# Nanobody substitutions against a Pseudomonas DUF4279 protein

How can a binder cover a small nonpolar patch while satisfying the polar groups around it? That is the problem at this largely helical site on a Pseudomonas DUF4279 domain-containing protein.

Target sequence: MTTTGEVYFAMYGDNFEPDEVTAYIGLTATEIFRKGPRSPDAPLRRNSCWSVSNGRIESDLIDVYEMSEALVTRLAPFAAKIVEAKQKFNLRCVFQTVLWIDQDEEAPMPAIGFGLPVIDFIHIVGATIDIDTYRN

Starting nanobody (VHH): QLQLVESGGGLVQAGGSLRLSCTASGSTNNMGWFRQGPGKEREFVAVINPSGTIAYYVDSVKGRFTISRDNAKNTLYLQMNSLKSEDTAVYYCAAILEFYESFNYWGKGTRVTVSS

Predicted complex (target, then binder):
Amino acid sequence: MTTTGEVYFAMYGDNFEPDEVTAYIGLTATEIFRKGPRSPDAPLRRNSCWSVSNGRIESDLIDVYEMSEALVTRLAPFAAKIVEAKQKFNLRCVFQTVLWIDQDEEAPMPAIGFGLPVIDFIHIVGATIDIDTYRN
Amino acid sequence: QLQLVESGGGLVQAGGSLRLSCTASGSTNNMGWFRQGPGKEREFVAVINPSGTIAYYVDSVKGRFTISRDNAKNTLYLQMNSLKSEDTAVYYCAAILEFYESFNYWGKGTRVTVSS
């Protein structure tokens, strides 16, 4: 149909409580999950997660440069707390992009990239970059 | 094995200034300063990227402390101005080799005492 994109920042760890990360950083997570069972039919979660997203965007003009810059603008005031939380709770940081790409030959492709302020943030907080693409 | 050696700690009156140094035995990625006050957990103070162009500070030291590095000398600095009694702590130099890791190389620390 139309291309959808999302950019989020996630922290993963084995033995942490996500609500403690929220309290420590002073930033409310968009999504959390906890290690362990969630239902009889679902696989066990092998780690816990704390994440912040600016949400999914549906548009013919998906631009990851802009989406990632907007997220980093929101996160940068908390960078010191994020670095401290990563150390305190032994977390792994991931800067995630997810794209559901319209298969129509006439549909525009998303612009994928990261500007210098985003790269600097990702590096200083010690985040890896992951990009998942799906045929929509 | 990477080694980190701090220096420059000492006794200083409130309102004074002090400069800490940390010499690394080799190249590093991000470097930082942490501190541990009496009866407290070790806390983050500041972090700086490899080129020395981007730094972040804990709120309590913003505007008073400046982190910098001289990669030609493999040396990290912390300039501490307008010192307060609350800044009394053992200051630790920390480093990582791979940017995505938590800080895993530590100095033995240098003591800073701020007297009123």
């Amino acid at each position: 149909m139309t291309t959808t994109g999302e950019v989020y920042f996630a922290m993963y760890g084995d033995n942490f409580e996500p609500d403690e990360v929220t309290a420590y950083i002073g930033l409310t997570a968009t999504e959390i999950f906890r290690k362990g069972p969630r239902s009889p039919d679902a696989p066990l979660r092998r780690n816990s997660c704390w994440s912040v997203s600016n949400g999914r965007i549906e548009s013919d003009l998906i631009d990851v440069y802009e989406m990632s810059e907007a997220l980093v603008t929101r996160l940068a005031p908390f960078a010191a707390k994020i670095v401290e939380a990563k150390q305190k709770f032994n977390l792994r940081c991931v800067f995630q992009t997810v794209l559901w790409i319209d298969q129509d030959e006439e549909a525009p492709m998303p612009a994928i990239g990261f500007g210098l302020p985003v790269i600097d943030f990702i590096h200083i907080v010690g985040a890896t970059i992951d990009i998942d693409t799906y045929r929509n | 094995q990477l080694q980190l050696v701090e220096s420059g700690g000492g006794l200083v009156q409130a309102g004074g200034s002090l400069r800490l140094s940390c010499t690394a035995s080799g190249s590093t990625n991000n470097m930082g300063w942490f501190r541990q006050g009496p009866g407290k957990e070790r806390e983050f103070v500041a972090v700086i990227n490899p080129s020395g162009t981007i730094a972040y500070y804990v709120d309590s030291v913003k505007g008073r402390f400046t982190i910098s590095r001289d990669n030609a000398k493999n040396t990290l600095y912390l300039q501490m101005n307008s010192l307060k009694s609350e800044d009394t702590a053992v200051y630790y130099c920390a480093a990582i080799l791979e940017f995505y890791e938590s800080f895993n190389y530590w100095g033995k620390g240098t003591r800073v005492t701020v007297s009123s």

Both chains are numbered sequentially, without an antibody scheme. Target Ala79, Ala80, Val83 and Ile124 form the patch, with Lys86, Gln87, His123 and loop backbone nearby. All structures are predictions, and each substitution's effect is inferred from a computed rating of the interface, not measured. Each mutant is compared with the working design, the best so far.

## 1. Asn30Val

Binder Asn30 hydrogen-bonds to the backbone of target His123 and touches Ile124. What does valine do here?

Predicted binding is sharply reduced, and the complex cannot be modelled confidently. A likely cause is that valine's side chain cannot hydrogen-bond.

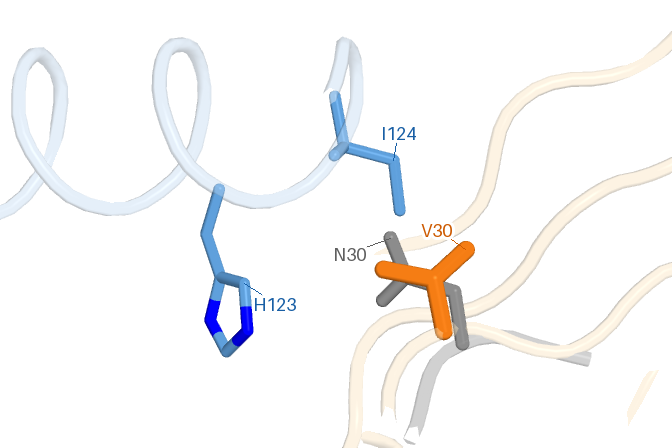
Asn30Val beside target His123 and Ile124, with the old side chain gray, the new one orange and target residues blue. Dashes in these pictures mark polar contacts in a single prediction; the description keeps to bonds found in a majority of the models.

## 2. Tyr56His

Binder Tyr56 rests against target Ala79, Ala80 and Ile124. How does histidine compare?

It ranks far lower, with no reliable placement. A smaller, more polar ring probably suits this nonpolar patch poorly.

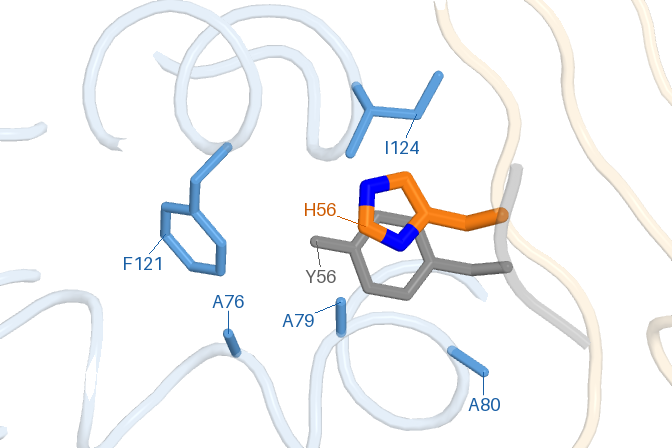
Tyr56His with target Ala79, Ala80 and Ile124.

## 3. Glu101Asp and Phe103Tyr

Binder Glu101 grazes target Lys86, and binder Phe103 hydrogen-bonds through its backbone to target Gln87. What follows from shortening the acid and adding a ring hydroxyl?

The calculation strongly disfavors the pair. The new contacts are uncertain, and neither substitution can be blamed alone.

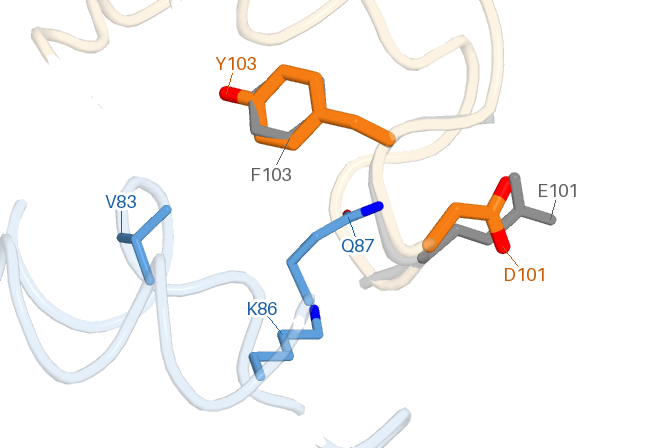
Glu101Asp and Phe103Tyr with target Val83, Lys86 and Gln87.

## 4. Pro50Val

Binder Pro50 lies against target His123. What happens with valine?

The substitution is expected to hurt greatly, and no dependable binding mode emerges. Proline's ring may provide a shape or backbone restraint that valine lacks.

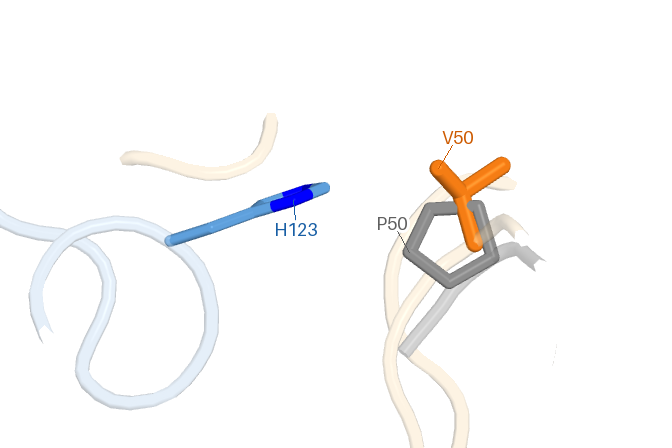
Pro50Val beside target His123.

## 5. Phe103Trp

Binder Phe103 meets target Gln87 through a backbone hydrogen bond. How does a larger ring fare?

This mutant ranks far lower, and its position is uncertain. Tryptophan has the same backbone groups, so its bulk may be disturbing the loop.

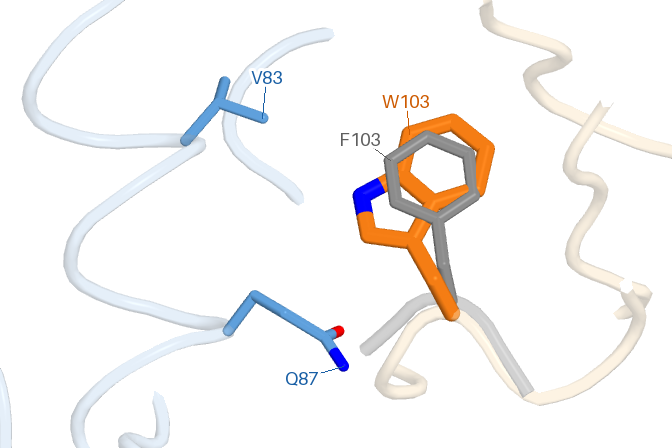
Phe103Trp with target Val83 and Gln87.

## 6. Ser102Asn

Binder Ser102 only brushes target Lys86, Gln87, Asn90 and Leu91. What does an amide change?

Predicted binding is greatly improved, and this mutant becomes the working design. Asn102 hydrogen-bonds to target Lys86, Asn90 and the Leu91 backbone, while nestling against Lys86 and Gln87. Binder Glu101 also gains a hydrogen bond from its backbone to target Lys86. The longer amide seems to reach partners that serine cannot.

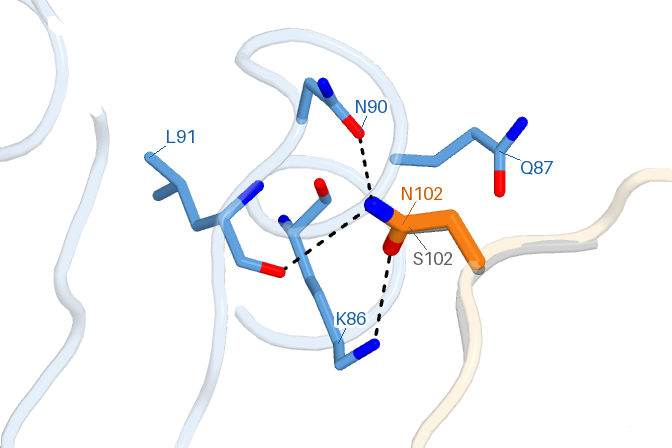
Ser102Asn among target Lys86, Gln87, Asn90 and Leu91.

## 7. Phe99Tyr

Binder Phe99 sits against target His123 and Gly126. Does adding a hydroxyl matter?

The mutant ranks higher, so Tyr99 joins Asn102 in the working design. It keeps both contacts, touches target Ala127 and hydrogen-bonds to that residue's backbone. The hydroxyl plausibly satisfies an available peptide group.

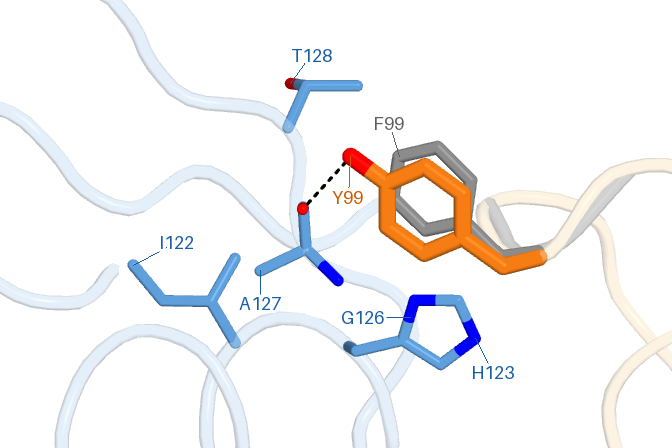
Phe99Tyr with target His123, Gly126 and Ala127.

## 8. Val47Glu

Binder Val47 contacts target Val83 and Ile124. What is the effect of glutamate?

Predicted binding is much reduced, leaving no trustworthy arrangement. Burying a charge against nonpolar side chains is probably too costly.

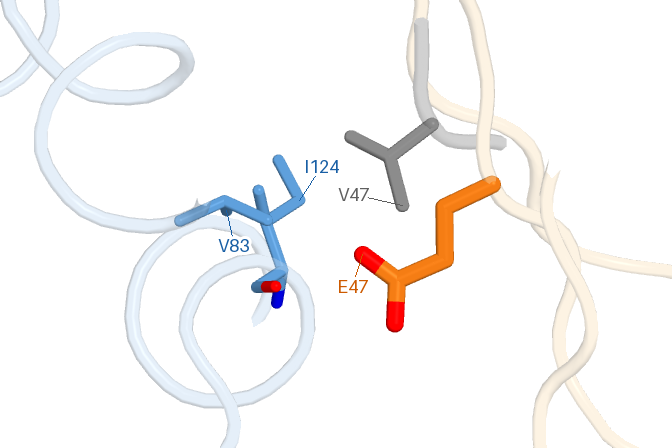
Val47Glu with target Val83 and Ile124.

## 9. Tyr56Phe

Binder Tyr56 still covers target Ala79, Ala80 and Ile124. What if its hydroxyl is removed?

The mutant ranks lower. Phenylalanine touches the same residues, so the contacts do not explain the decline.

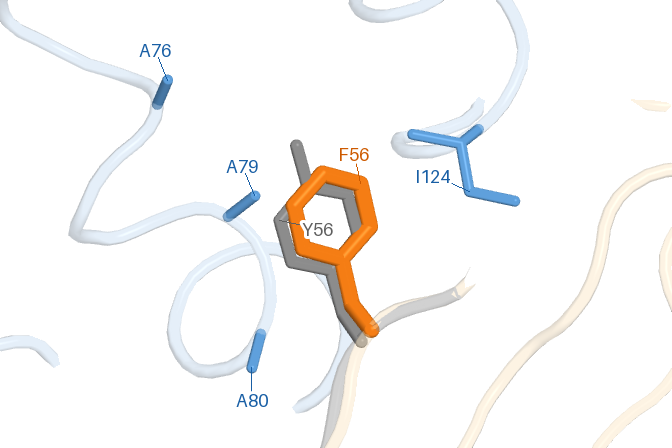
Tyr56Phe with target Ala79, Ala80 and Ile124.

## 10. Ile54Ala and Tyr100Asp

Binder Ile54 touches target Asp120 and Ile124. Binder Tyr100 leans on target Thr128, and its backbone hydrogen-bonds to Lys86. How do alanine and aspartate fare together?

They are strongly disfavored, and the interface is unresolved. Both remove nonpolar surface, but their effects cannot be separated.

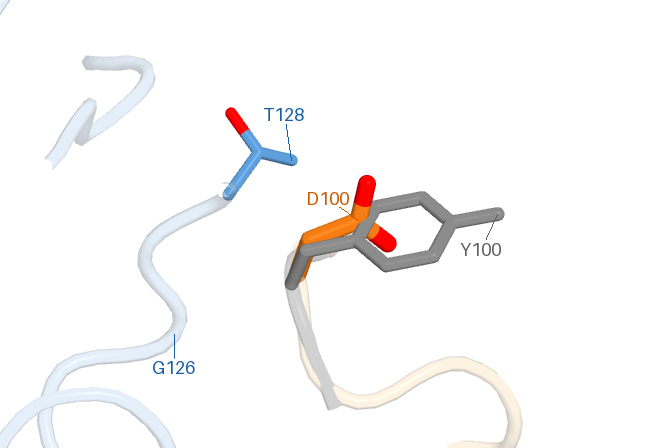
Tyr100Asp with target Gly126 and Thr128.

## 11. Asn30Met

In the working design, binder Asn30 hydrogen-bonds to both the backbone and side chain of target His123 and touches Ile124. How does flexible methionine compare?

It ranks far lower, without a credible docking geometry. Like valine, it presumably cannot replace the amide's hydrogen bonding.

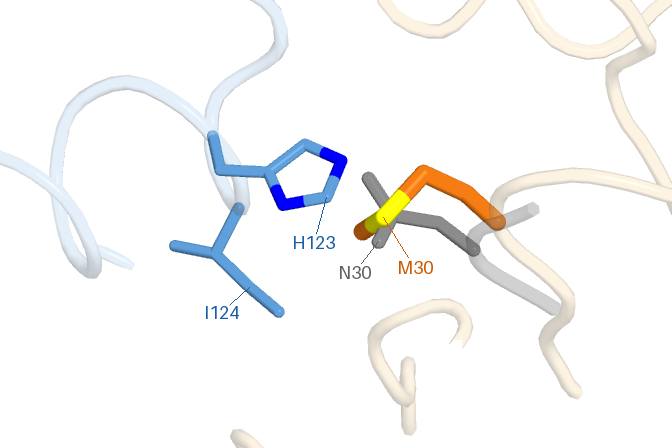
Asn30Met with target His123 and Ile124.

## 12. Phe103Asn

Binder Phe103 now rests against target Gln87 as well as bonding to it through the binder's backbone. What does a small polar residue do?

Asparagine is expected to hurt badly, and its contacts cannot be assigned. Taken with tryptophan, this suggests that phenylalanine's size and shape matter.

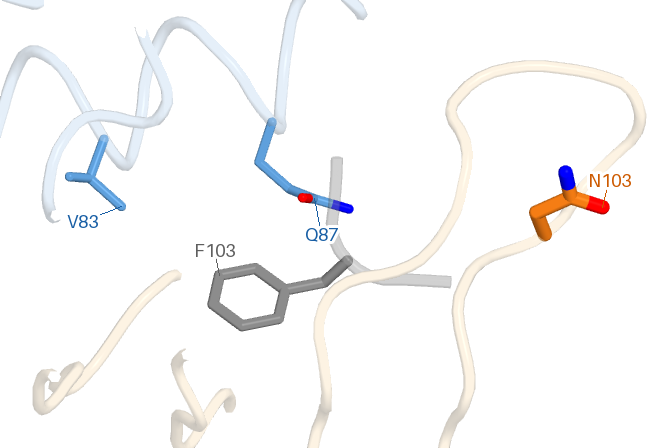
Phe103Asn, laid onto the working design's pose, with target Val83 and Gln87.

## 13. Asn29Tyr and Ile54Val

Binder Asn29 hydrogen-bonds to target His123, while binder Ile54 meets target Asp120 and Ile124. What comes of enlarging one and trimming the other?

Predicted binding is greatly reduced, and the nanobody's placement is doubtful. Tyrosine may disrupt the His123 bond, though neither substitution is tested alone.

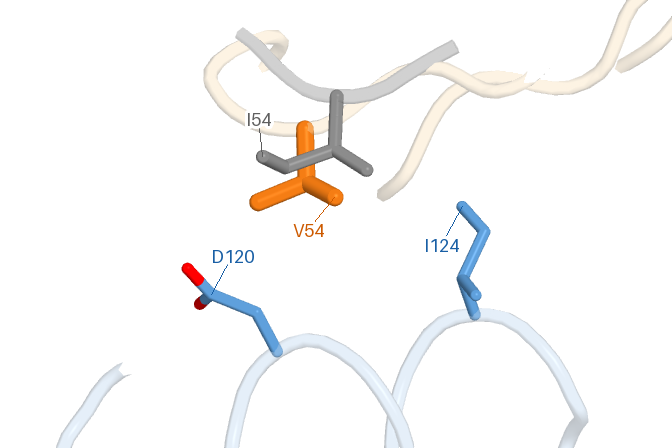
Ile54Val with target Asp120 and Ile124.

## 14. Asn30Ile

Binder Asn30 bonds to target His123 and touches Ile124. Where does isoleucine rank?

It ranks far lower. Ile30 keeps the Ile124 contact but loses the His123 hydrogen bonds. Binder Val47 and Tyr99 lose their packing against target Val83 and Ala127, respectively, and binder Asn102 trades its bond to the target's Leu91 backbone for one to the Lys86 backbone. Asn30 may therefore help align the whole interface.

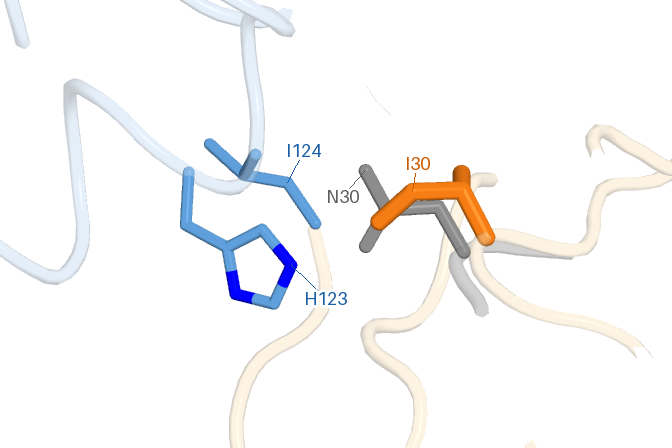
Asn30Ile with target His123 and Ile124.

## 15. Ile54Val and Tyr56Leu

Binder Ile54 touches target Asp120 and Ile124, and binder Tyr56 covers target Ala79, Ala80 and Ile124. What happens with smaller aliphatic residues at both?

The calculation favors the pair, which is carried forward. Both keep their partners, while binder Asn30 loses touch with target Ile124, so the contacts do not explain the gain. Leucine may fit the patch better, but neither substitution earns sole credit. Val54's acceptability here does point to Asn29Tyr as the likelier problem in mutant 13.

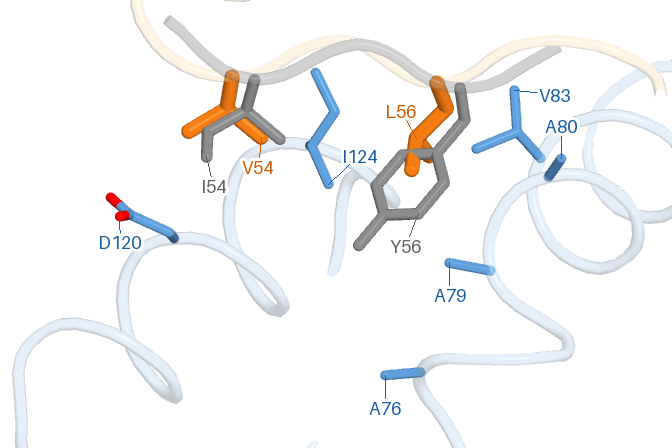
Ile54Val and Tyr56Leu with target Ala79, Ala80, Asp120 and Ile124.

## What this target wants

The best design carries Ile54Val, Tyr56Leu, Phe99Tyr and Ser102Asn. It ranks far above the start, with a confidently predicted interface.

Final sequence: QLQLVESGGGLVQAGGSLRLSCTASGSTNNMGWFRQGPGKEREFVAVINPSGTVALYVDSVKGRFTISRDNAKNTLYLQMNSLKSEDTAVYYCAAILEYYENFNYWGKGTRVTVSS

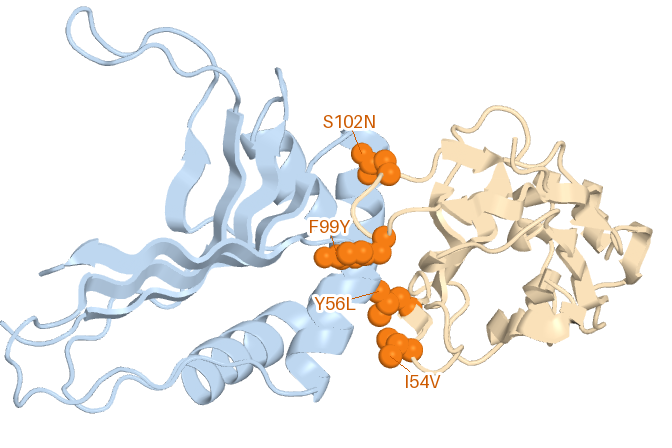
The final complex, with the target pale blue, the binder pale orange and side chains that differ from the start as orange spheres.

The predictions favor nonpolar binder residues over the target's helical patch: Phe44, Val47, Val54 and Leu56. Around target His123, they favor binder Pro50 and the hydrogen-bonding amide of Asn30, probably with Asn29 too. At the target's loops, they reward polar groups with enough reach: binder Tyr99 for target Ala127 and, above all, binder Asn102 for target Asn90, Leu91 and nearby Lys86. Beside target Gln87, phenylalanine is preferred at binder position 103. Binder Phe34, Glu41 and Tyr100 also contact the target but, like Phe44, are never varied alone.

The predictions disfavor an acid at binder position 47, histidine or, less severely, phenylalanine at 56, nonpolar replacements at 30, valine at 50, and tryptophan or asparagine at 103.